Designing a minibinder for a Geobacillus cytosolic protein

How can a small helical protein grip a surface that mixes charged, polar and oily groups? The site on this cytosolic protein from Geobacillus has acidic loop residues, nonpolar side chains on and near a strand, and a stretch of lysine and glutamines. A binder must make up for the water it strips from any polar group it covers.

Target sequence: MEGARMIIALVIDEQENVVSIMEGAIIRLYDTDSQTYEDYPNIAKQQQEGRRSAVLRFAKEKGADAFAAPPNTFCERSYAQAVEQHVQFYLLGHPISFREFEKRWQNGSLSSSDRLPAETIVPS

Starting binder, 69 residues: NELERRLRLYKLIIKFDKQFIQSIIEKAKNSKSGKLSEEDKKRIASYEKEIKQLKRSVKELKKQIAAQQ

Modelled complex:
């Protein structure tokens, strides 16, 4: 059965936890249709300015429709950019393992939104 | 298998750190000075330290995986 393809971007650390853009080594692009992923270097490690925006731009260029992340992943500037580009947000209450993320996706227990609560956004 | 996933992840991070080092070197070769800056050298040393630590972890993970079989 073919379904609508969604690409969810997220960042993972060396223990394979889904973490904020600033805390992980890898950008993971999860394909919800095939339930597989591709990993890329987290280019935020090479930036001094605009790191969150650069990761967002990279993820969008790779076809991401959504971003899954814990609170404090986006600053005001990058959040505004994500909203302008119609990014869907899967807000995780805290960092979780990628296996737990996969399980929640497969069980339908993740909810998307086109907005994030203000308290989860880092002041620019 | 969880240990095998972690092993693959560590190897991938090592690969990416090496790519970052190579990128710094290539940019320096193409820069006006043609040389690594002091900031570049610090970045490379940091990646090399991380790579060394990850290689030790890879060796330990390989032992743990072998012990499971």
């Amino acid at each position: 059965m073919e379904g609508a393809r969604m690409i969810i971007a997220l960042v993972i650390d060396e223990q394979e936890n889904v973490v904020s853009i600033m805390e992980g080594a890898i950008i993971r692009l999860y394909d919800t249709d095939s339930q597989t992923y591709e990993d890329y270097p987290n280019i935020a490690k090479q930036q001094q300015e605009g790191r969150r925006s650069a990761v967002l731009r990279f993820a969008k260029e790779k076809g991401a429709d959504a971003f899954a992340a814990p609170p404090n992943t986006f600053c005001e500037r990058s959040y505004a950019q994500a909203v302008e580009q119609h990014v869907q947000f899967y807000l995780l209450g805290h960092p979780i393992s990628f296996r737990e993320f996969e399980k929640r996706w497969q069980n339908g227990s993740l909810s998307s939104s086109d907005r994030l609560p203000a308290e989860t956004i880092v002041p620019s | 298998n969880e240990l095998e996933r972690r092993l693959r992840l560590y190897k991938l991070i090592i690969k990416f750190d090496k790519q970052f080092i190579q990128s710094i070197i290539e940019k320096a070769k193409n820069s006006k000075s043609g040389k690594l800056s002091e900031e570049d050298k610090k970045r490379i040393a940091s990646y090399e330290k991380e790579i060394k630590q990850l290689k030790r972890s890879v060796k330990e993970l390989k032992k743990q995986i072998a012990a499971q079989q």

Every structure and binding outcome here comes from computational prediction rather than measurement. Each mutant is compared with the parent, the best design up to that point, and all edits are in the binder.

1. Can the I13F, F16Y mutant be expected to out-bind the parent? No, it falls far short. In the parent's first helix, I13 rests against target E14, A25 and I26, and F16 against target I26, Y40 and P41. With both side chains enlarged, the binder has no reliable predicted placement. Crowding is a plausible cause, but neither edit can be blamed alone. The starting design remains the parent.

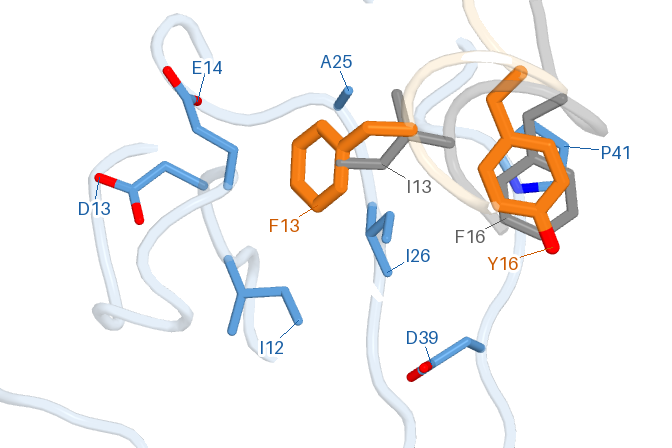
I13F and F16Y near target E14, A25, I26 and P41, with old side chains gray, new ones orange and target residues blue. Dashes in these pictures mark polar contacts in a single prediction; the text follows the consensus of the predictions, so the two can differ.

2. What is the predicted consequence of D17N with S57K? Greatly enhanced binding. On the first helix, position 17 trades a salt bridge with target K45 for a hydrogen bond to the same residue. On the second, S57 has no lasting contact, whereas the longer, positive lysine forms a salt bridge with target E14. That charge pair may explain the gain, though the edits are not separated here. Both are carried forward.

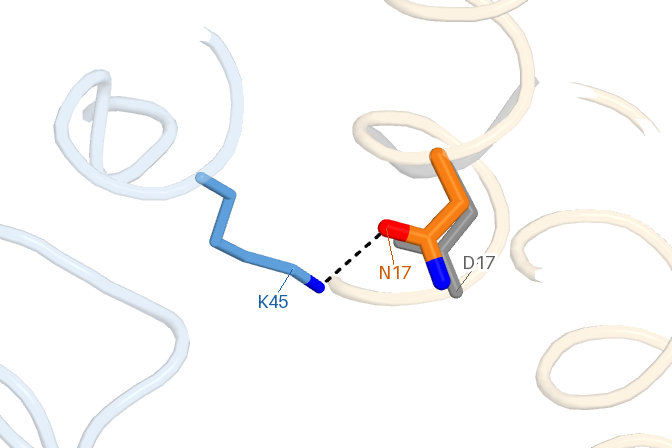
D17N beside target K45.

3. Is F16I with S23N positive, negative or null for predicted affinity? Strongly negative, most likely. The parent's F16 ring lies against target I26, Y40 and P41, while S23, farther along the first helix, only grazes target Q46. The mutant cannot be placed on the target with confidence. Losing the broad ring seems the likelier cause, although the pairing leaves that open. The parent stays.

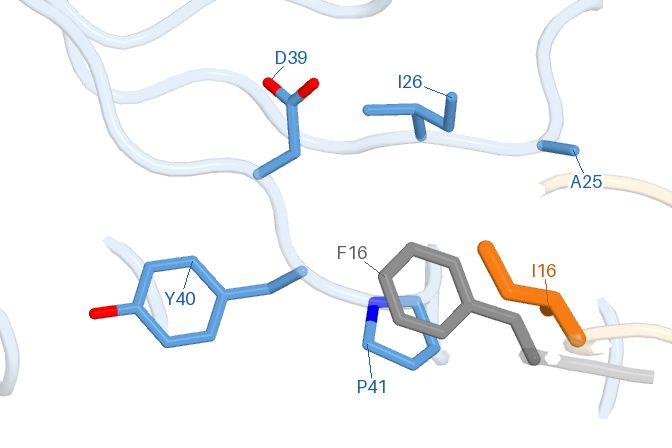
F16I among target I26, Y40 and P41.

4. Is the K57F mutant expected to keep, gain or lose binding? It is likely to lose some. The salt bridge from the second helix to target E14 disappears, and phenylalanine finds no stable partner in its place. Neither serine nor phenylalanine engages the target from here, which suggests that the position calls for positive charge more than bulk. K57 is retained.

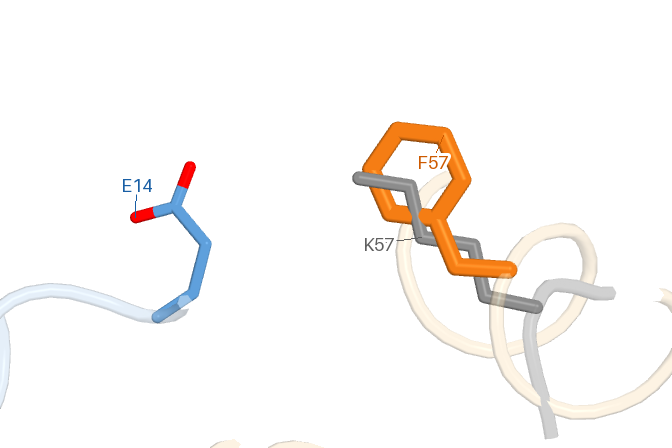
K57F beside target E14.

5. Do the predictions class F16W with R43N as affinity-enhancing, affinity-reducing or neutral? Affinity-reducing. Tryptophan keeps the contacts of F16 and adds target D39, but binder L9, L12 and F20 lose their packing against target E14, D39 and K45, respectively. On the second helix, R43 leans on target Q46 and hydrogen-bonds to its backbone, while the shorter asparagine makes no lasting contact. Either change could be costly, and neither is kept.

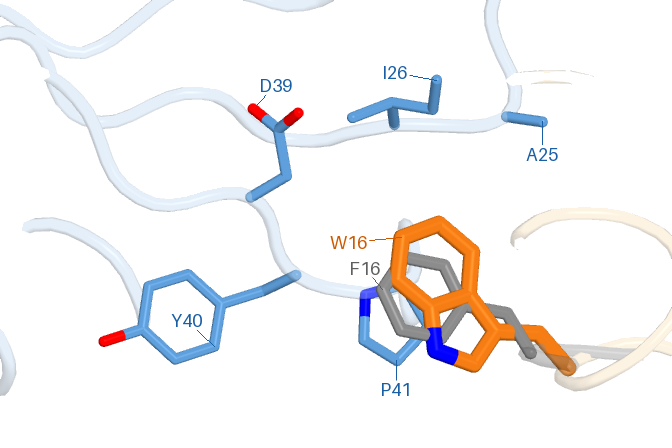
F16W among target I26, D39, Y40 and P41.

6. Is the F16Y, N17D mutant predicted to bind more strongly? No, it appears to bind more weakly. Tyrosine preserves the ring's packing and adds a hydrogen bond to the backbone of target D39. Aspartate turns the hydrogen bond with target K45 back into a salt bridge. These contacts look favorable and do not explain the loss, though pulling polar groups out of water may cost more than they repay. The parent is unchanged.

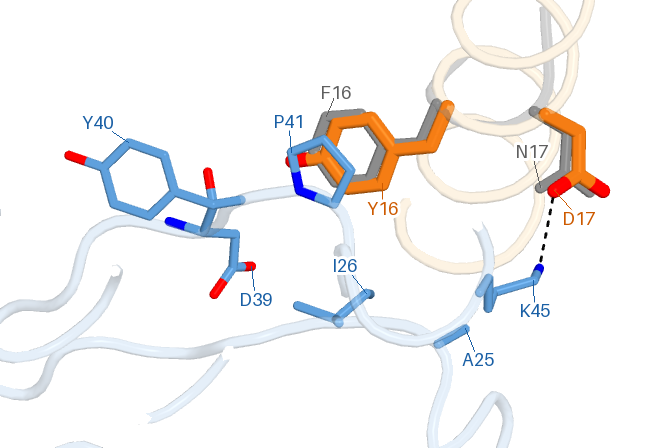
F16Y and N17D near target I26, D39, P41 and K45.

7. Can the S23D mutant out-bind the parent? No, it is predicted to tie. Serine and aspartate both just brush target Q46, so this first-helix position seems peripheral enough to take a negative charge with little consequence. S23 stays.

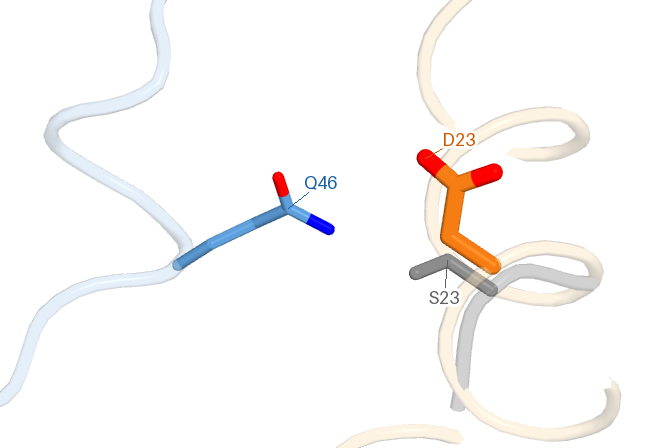
S23D beside target Q46.

8. What does L9Y with L12Y do to modelled binding? It reduces it sharply. In the parent's first helix, L9 nestles against target E14, E16 and I26, and L12 against target D39. With tyrosines at both positions, no dependable bound arrangement emerges. The larger, rigid rings may not fit where the leucines do, but their separate effects are unknown. Both leucines stay.

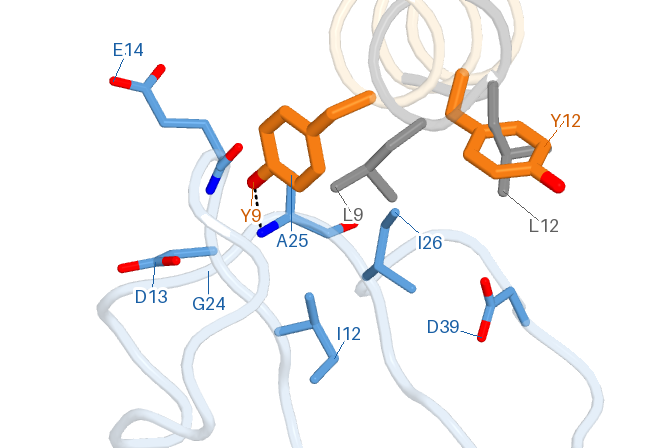
L9Y and L12Y near target E14, I26 and D39.

9. How does F16V with S23N rate for predicted affinity? Strongly negative, most likely. Valine reaches target P41 but gives up the ring's contacts with target I26 and Y40, while N23 skims target Q46 as serine does. Binder L12 and L54 gain some packing, but L9 slips off target I26, and binder N17 and E50 lose their bonds to target K45. A short, branched side chain probably covers too little of this patch, though the valine is not tested alone. The parent stands.

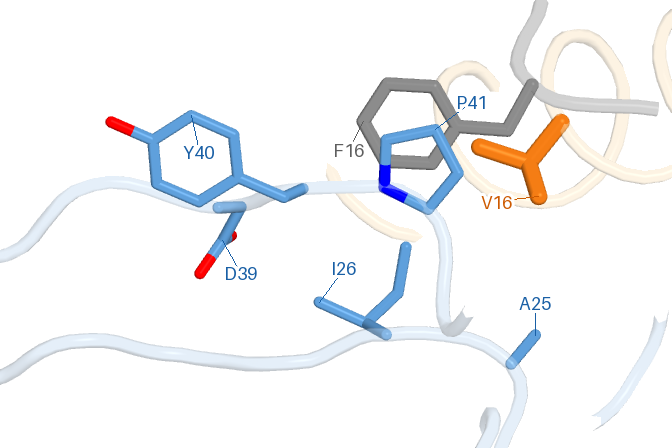
F16V among target I26, Y40 and P41.

10. Should we expect the Y10A mutant to keep, gain or lose binding? It is likely to keep it. The first-helix tyrosine lies against target E14, whereas alanine has no lasting contact. Binder L9 also leaves target I26, and binder R5 is no longer close to the like-charged target R28. The ring apparently adds little on balance. With no gain, the parent keeps Y10.

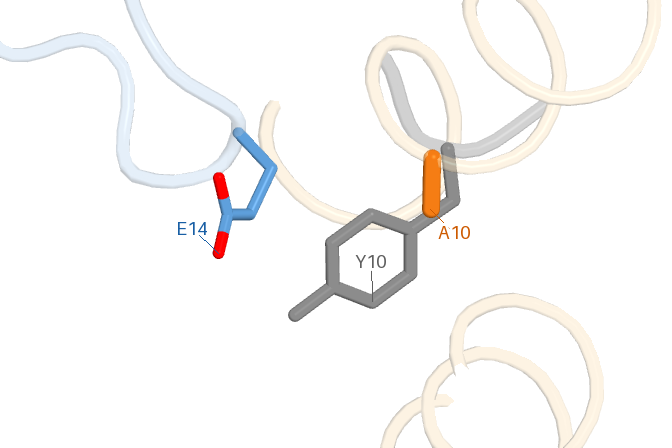
Y10A beside target E14.

11. Is L9G modelled as affinity-enhancing, affinity-reducing or neutral? Affinity-reducing. Leucine spans target E14, E16 and I26, while glycine scarcely reaches E14. Binder R5, R6 and L12 pick up packing nearby, but the salt bridge from binder K57 to target E14 is lost. The missing nonpolar surface probably matters, and glycine may also loosen the first helix. L9 is retained.

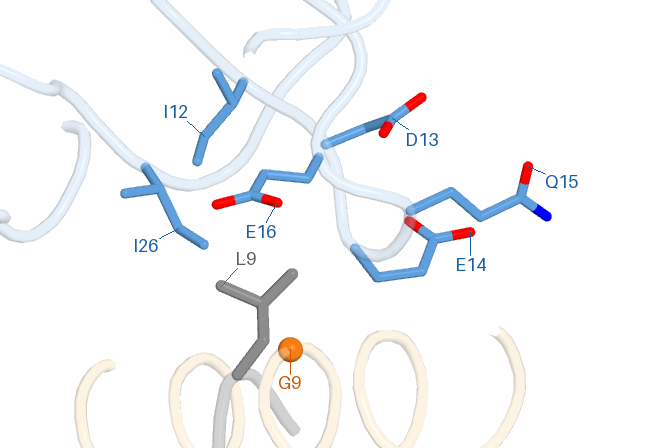
L9G near target E14, E16 and I26.

12. Is the Q53R mutant predicted to bind more strongly? Yes, it appears to. Glutamine on the second helix has no stable partner, whereas arginine forms a salt bridge with target E14. The gain comes even though binder N17 and E50 lose their bonds to target K45, and E50 now sits near the like-charged E14. The new charge pair seems to outweigh those costs. Q53R joins the parent.

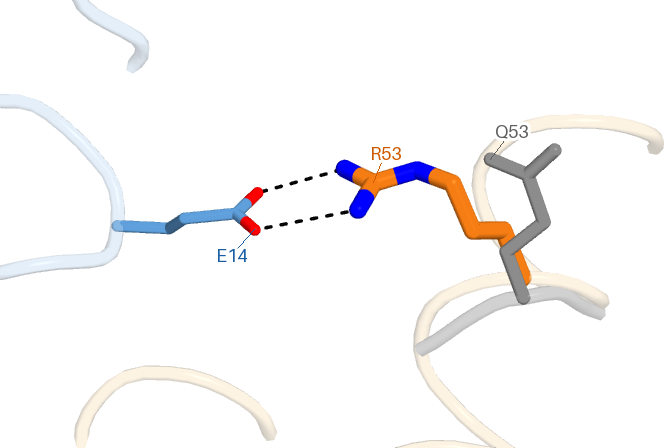
Q53R beside target E14.

13. Can the L54E mutant out-bind this parent? No, it is predicted to fall far short. L54, on the second helix, only grazes target E14, and glutamate makes no lasting contact. Binder L9 loses target I26, while the bonds to target K45 return. These contacts hardly explain so large a drop. An added negative charge may be unwelcome near the acidic loop, or leucine may help hold the binder's helices together. L54 stays.

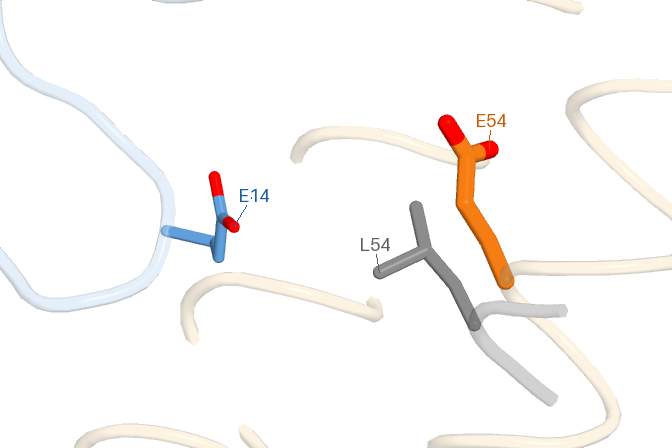
L54E beside target E14.

14. What is the computed consequence of R53F? Greatly reduced binding. Phenylalanine cannot replace the salt bridge to target E14 and settles on no other target residue. Binder N17 and E50 regain their bonds to target K45, without rescuing the mutant. Arginine outranks both glutamine and phenylalanine here, which points to its charge as the useful feature. R53 is retained.

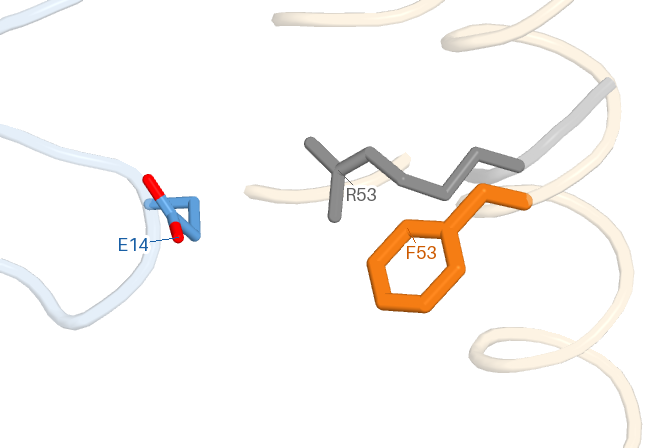
R53F beside target E14.

15. Is Q19V positive, negative or null for predicted affinity? Positive, most likely. Glutamine on the first helix hardly meets target P41, whereas valine sits against the proline ring, a plausible match of nonpolar surfaces. Binder F16, F20 and S23 gain packing with target D39, A25 and Q46, respectively. Binder L9 and I13 give up some packing, and binder E39 loses its hydrogen bond to target Q48. Q19V is carried forward.

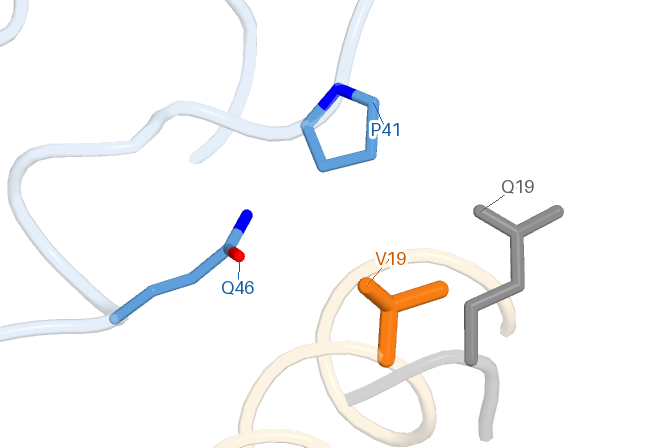
Q19V near target P41 and Q46.

16. Is the I13T mutant expected to keep, gain or lose binding? It is likely to keep it. The smaller, more polar threonine holds on to target E14 but lets go of target I26. Binder L9 now reaches I26 and binder L54 settles against E14, which may make up the difference. The parent keeps I13.

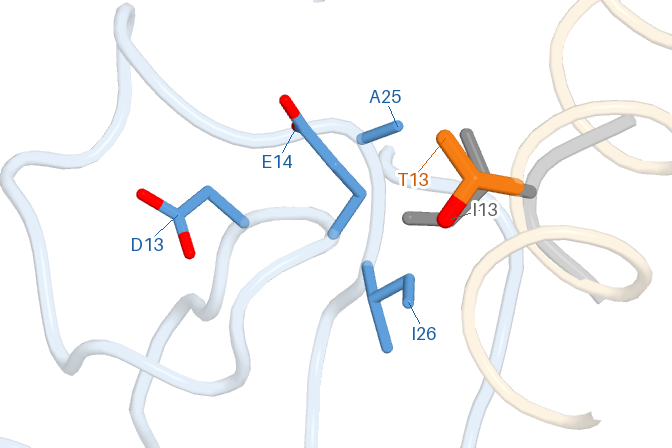
I13T near target E14, A25 and I26.

17. Does R43T count as enhancing, reducing or neutral for computed affinity? Reducing, by a wide margin. From the second helix, the parent's arginine hydrogen-bonds to the backbone of target K45, and it both bonds to and lies along target Q48. Threonine does none of this. Binder V19, F20 and S23 also lose packing, although L9 and I13 regain some. Arginine's reach and hydrogen-bond donors appear to secure this end of the interface. R43 stays.

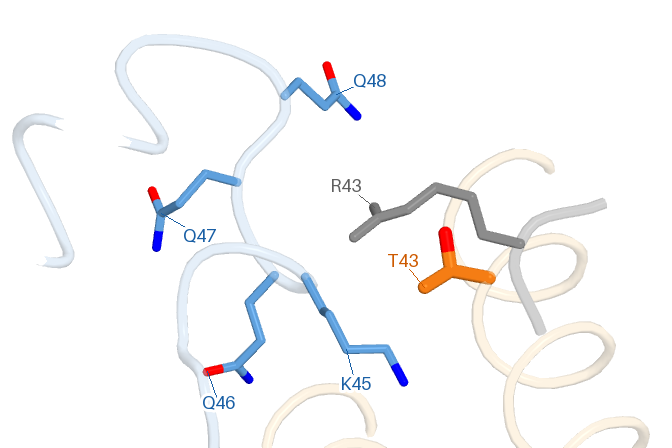
R43T near target K45, Q46, Q47 and Q48.

The best design overall is mutant 15, which carries D17N, Q19V, Q53R and S57K. It is predicted to bind far better than the starting design, and its interface is modelled with confidence.

Final sequence: NELERRLRLYKLIIKFNKVFIQSIIEKAKNSKSGKLSEEDKKRIASYEKEIKRLKRKVKELKKQIAAQQ

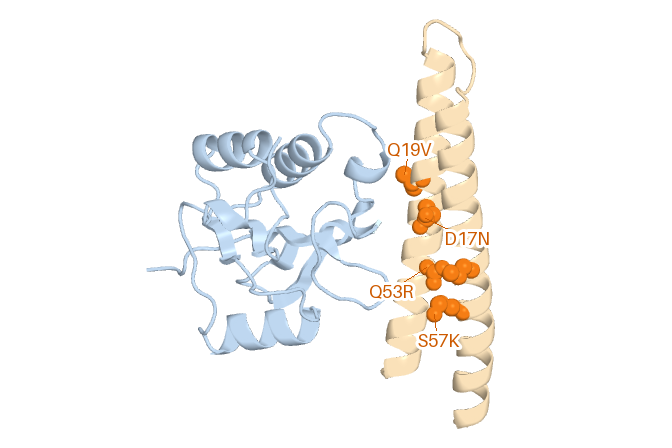
The whole final complex, with the target pale blue, the binder pale orange and side chains that differ from the start shown as orange spheres.

The predictions favor a binder that offers long, positive side chains to the target's acidic loop. Binder R53 pairs with target E14, and binder R5, which is never varied, pairs with target E16. Lysine is preferred to phenylalanine at binder position 57, although its salt bridge is absent from the final model. At the other end of the site, the predictions favor arginine at binder position 43, within reach of target Q48 and the backbone of target K45. Salt bridges to the K45 side chain seem dispensable.

Between these ends, the predictions favor nonpolar side chains on the binder's first helix: leucine at 9, phenylalanine at 16 across target I26, Y40 and P41, and valine at 19 against P41. Every mutant that replaces F16 fares worse, though each carries a second edit. Binder L12 and F20 add packing, but neither is tested alone. There is some latitude at binder positions 10, 13 and 23, which accept alanine, threonine and aspartate, respectively.

The binder changes to avoid, on these predictions, are glycine at 9, tyrosines at 9 and 12 together, I13F combined with F16Y, a short side chain at 43, phenylalanine in place of the positive charge at 53 or 57, and glutamate in place of leucine at 54.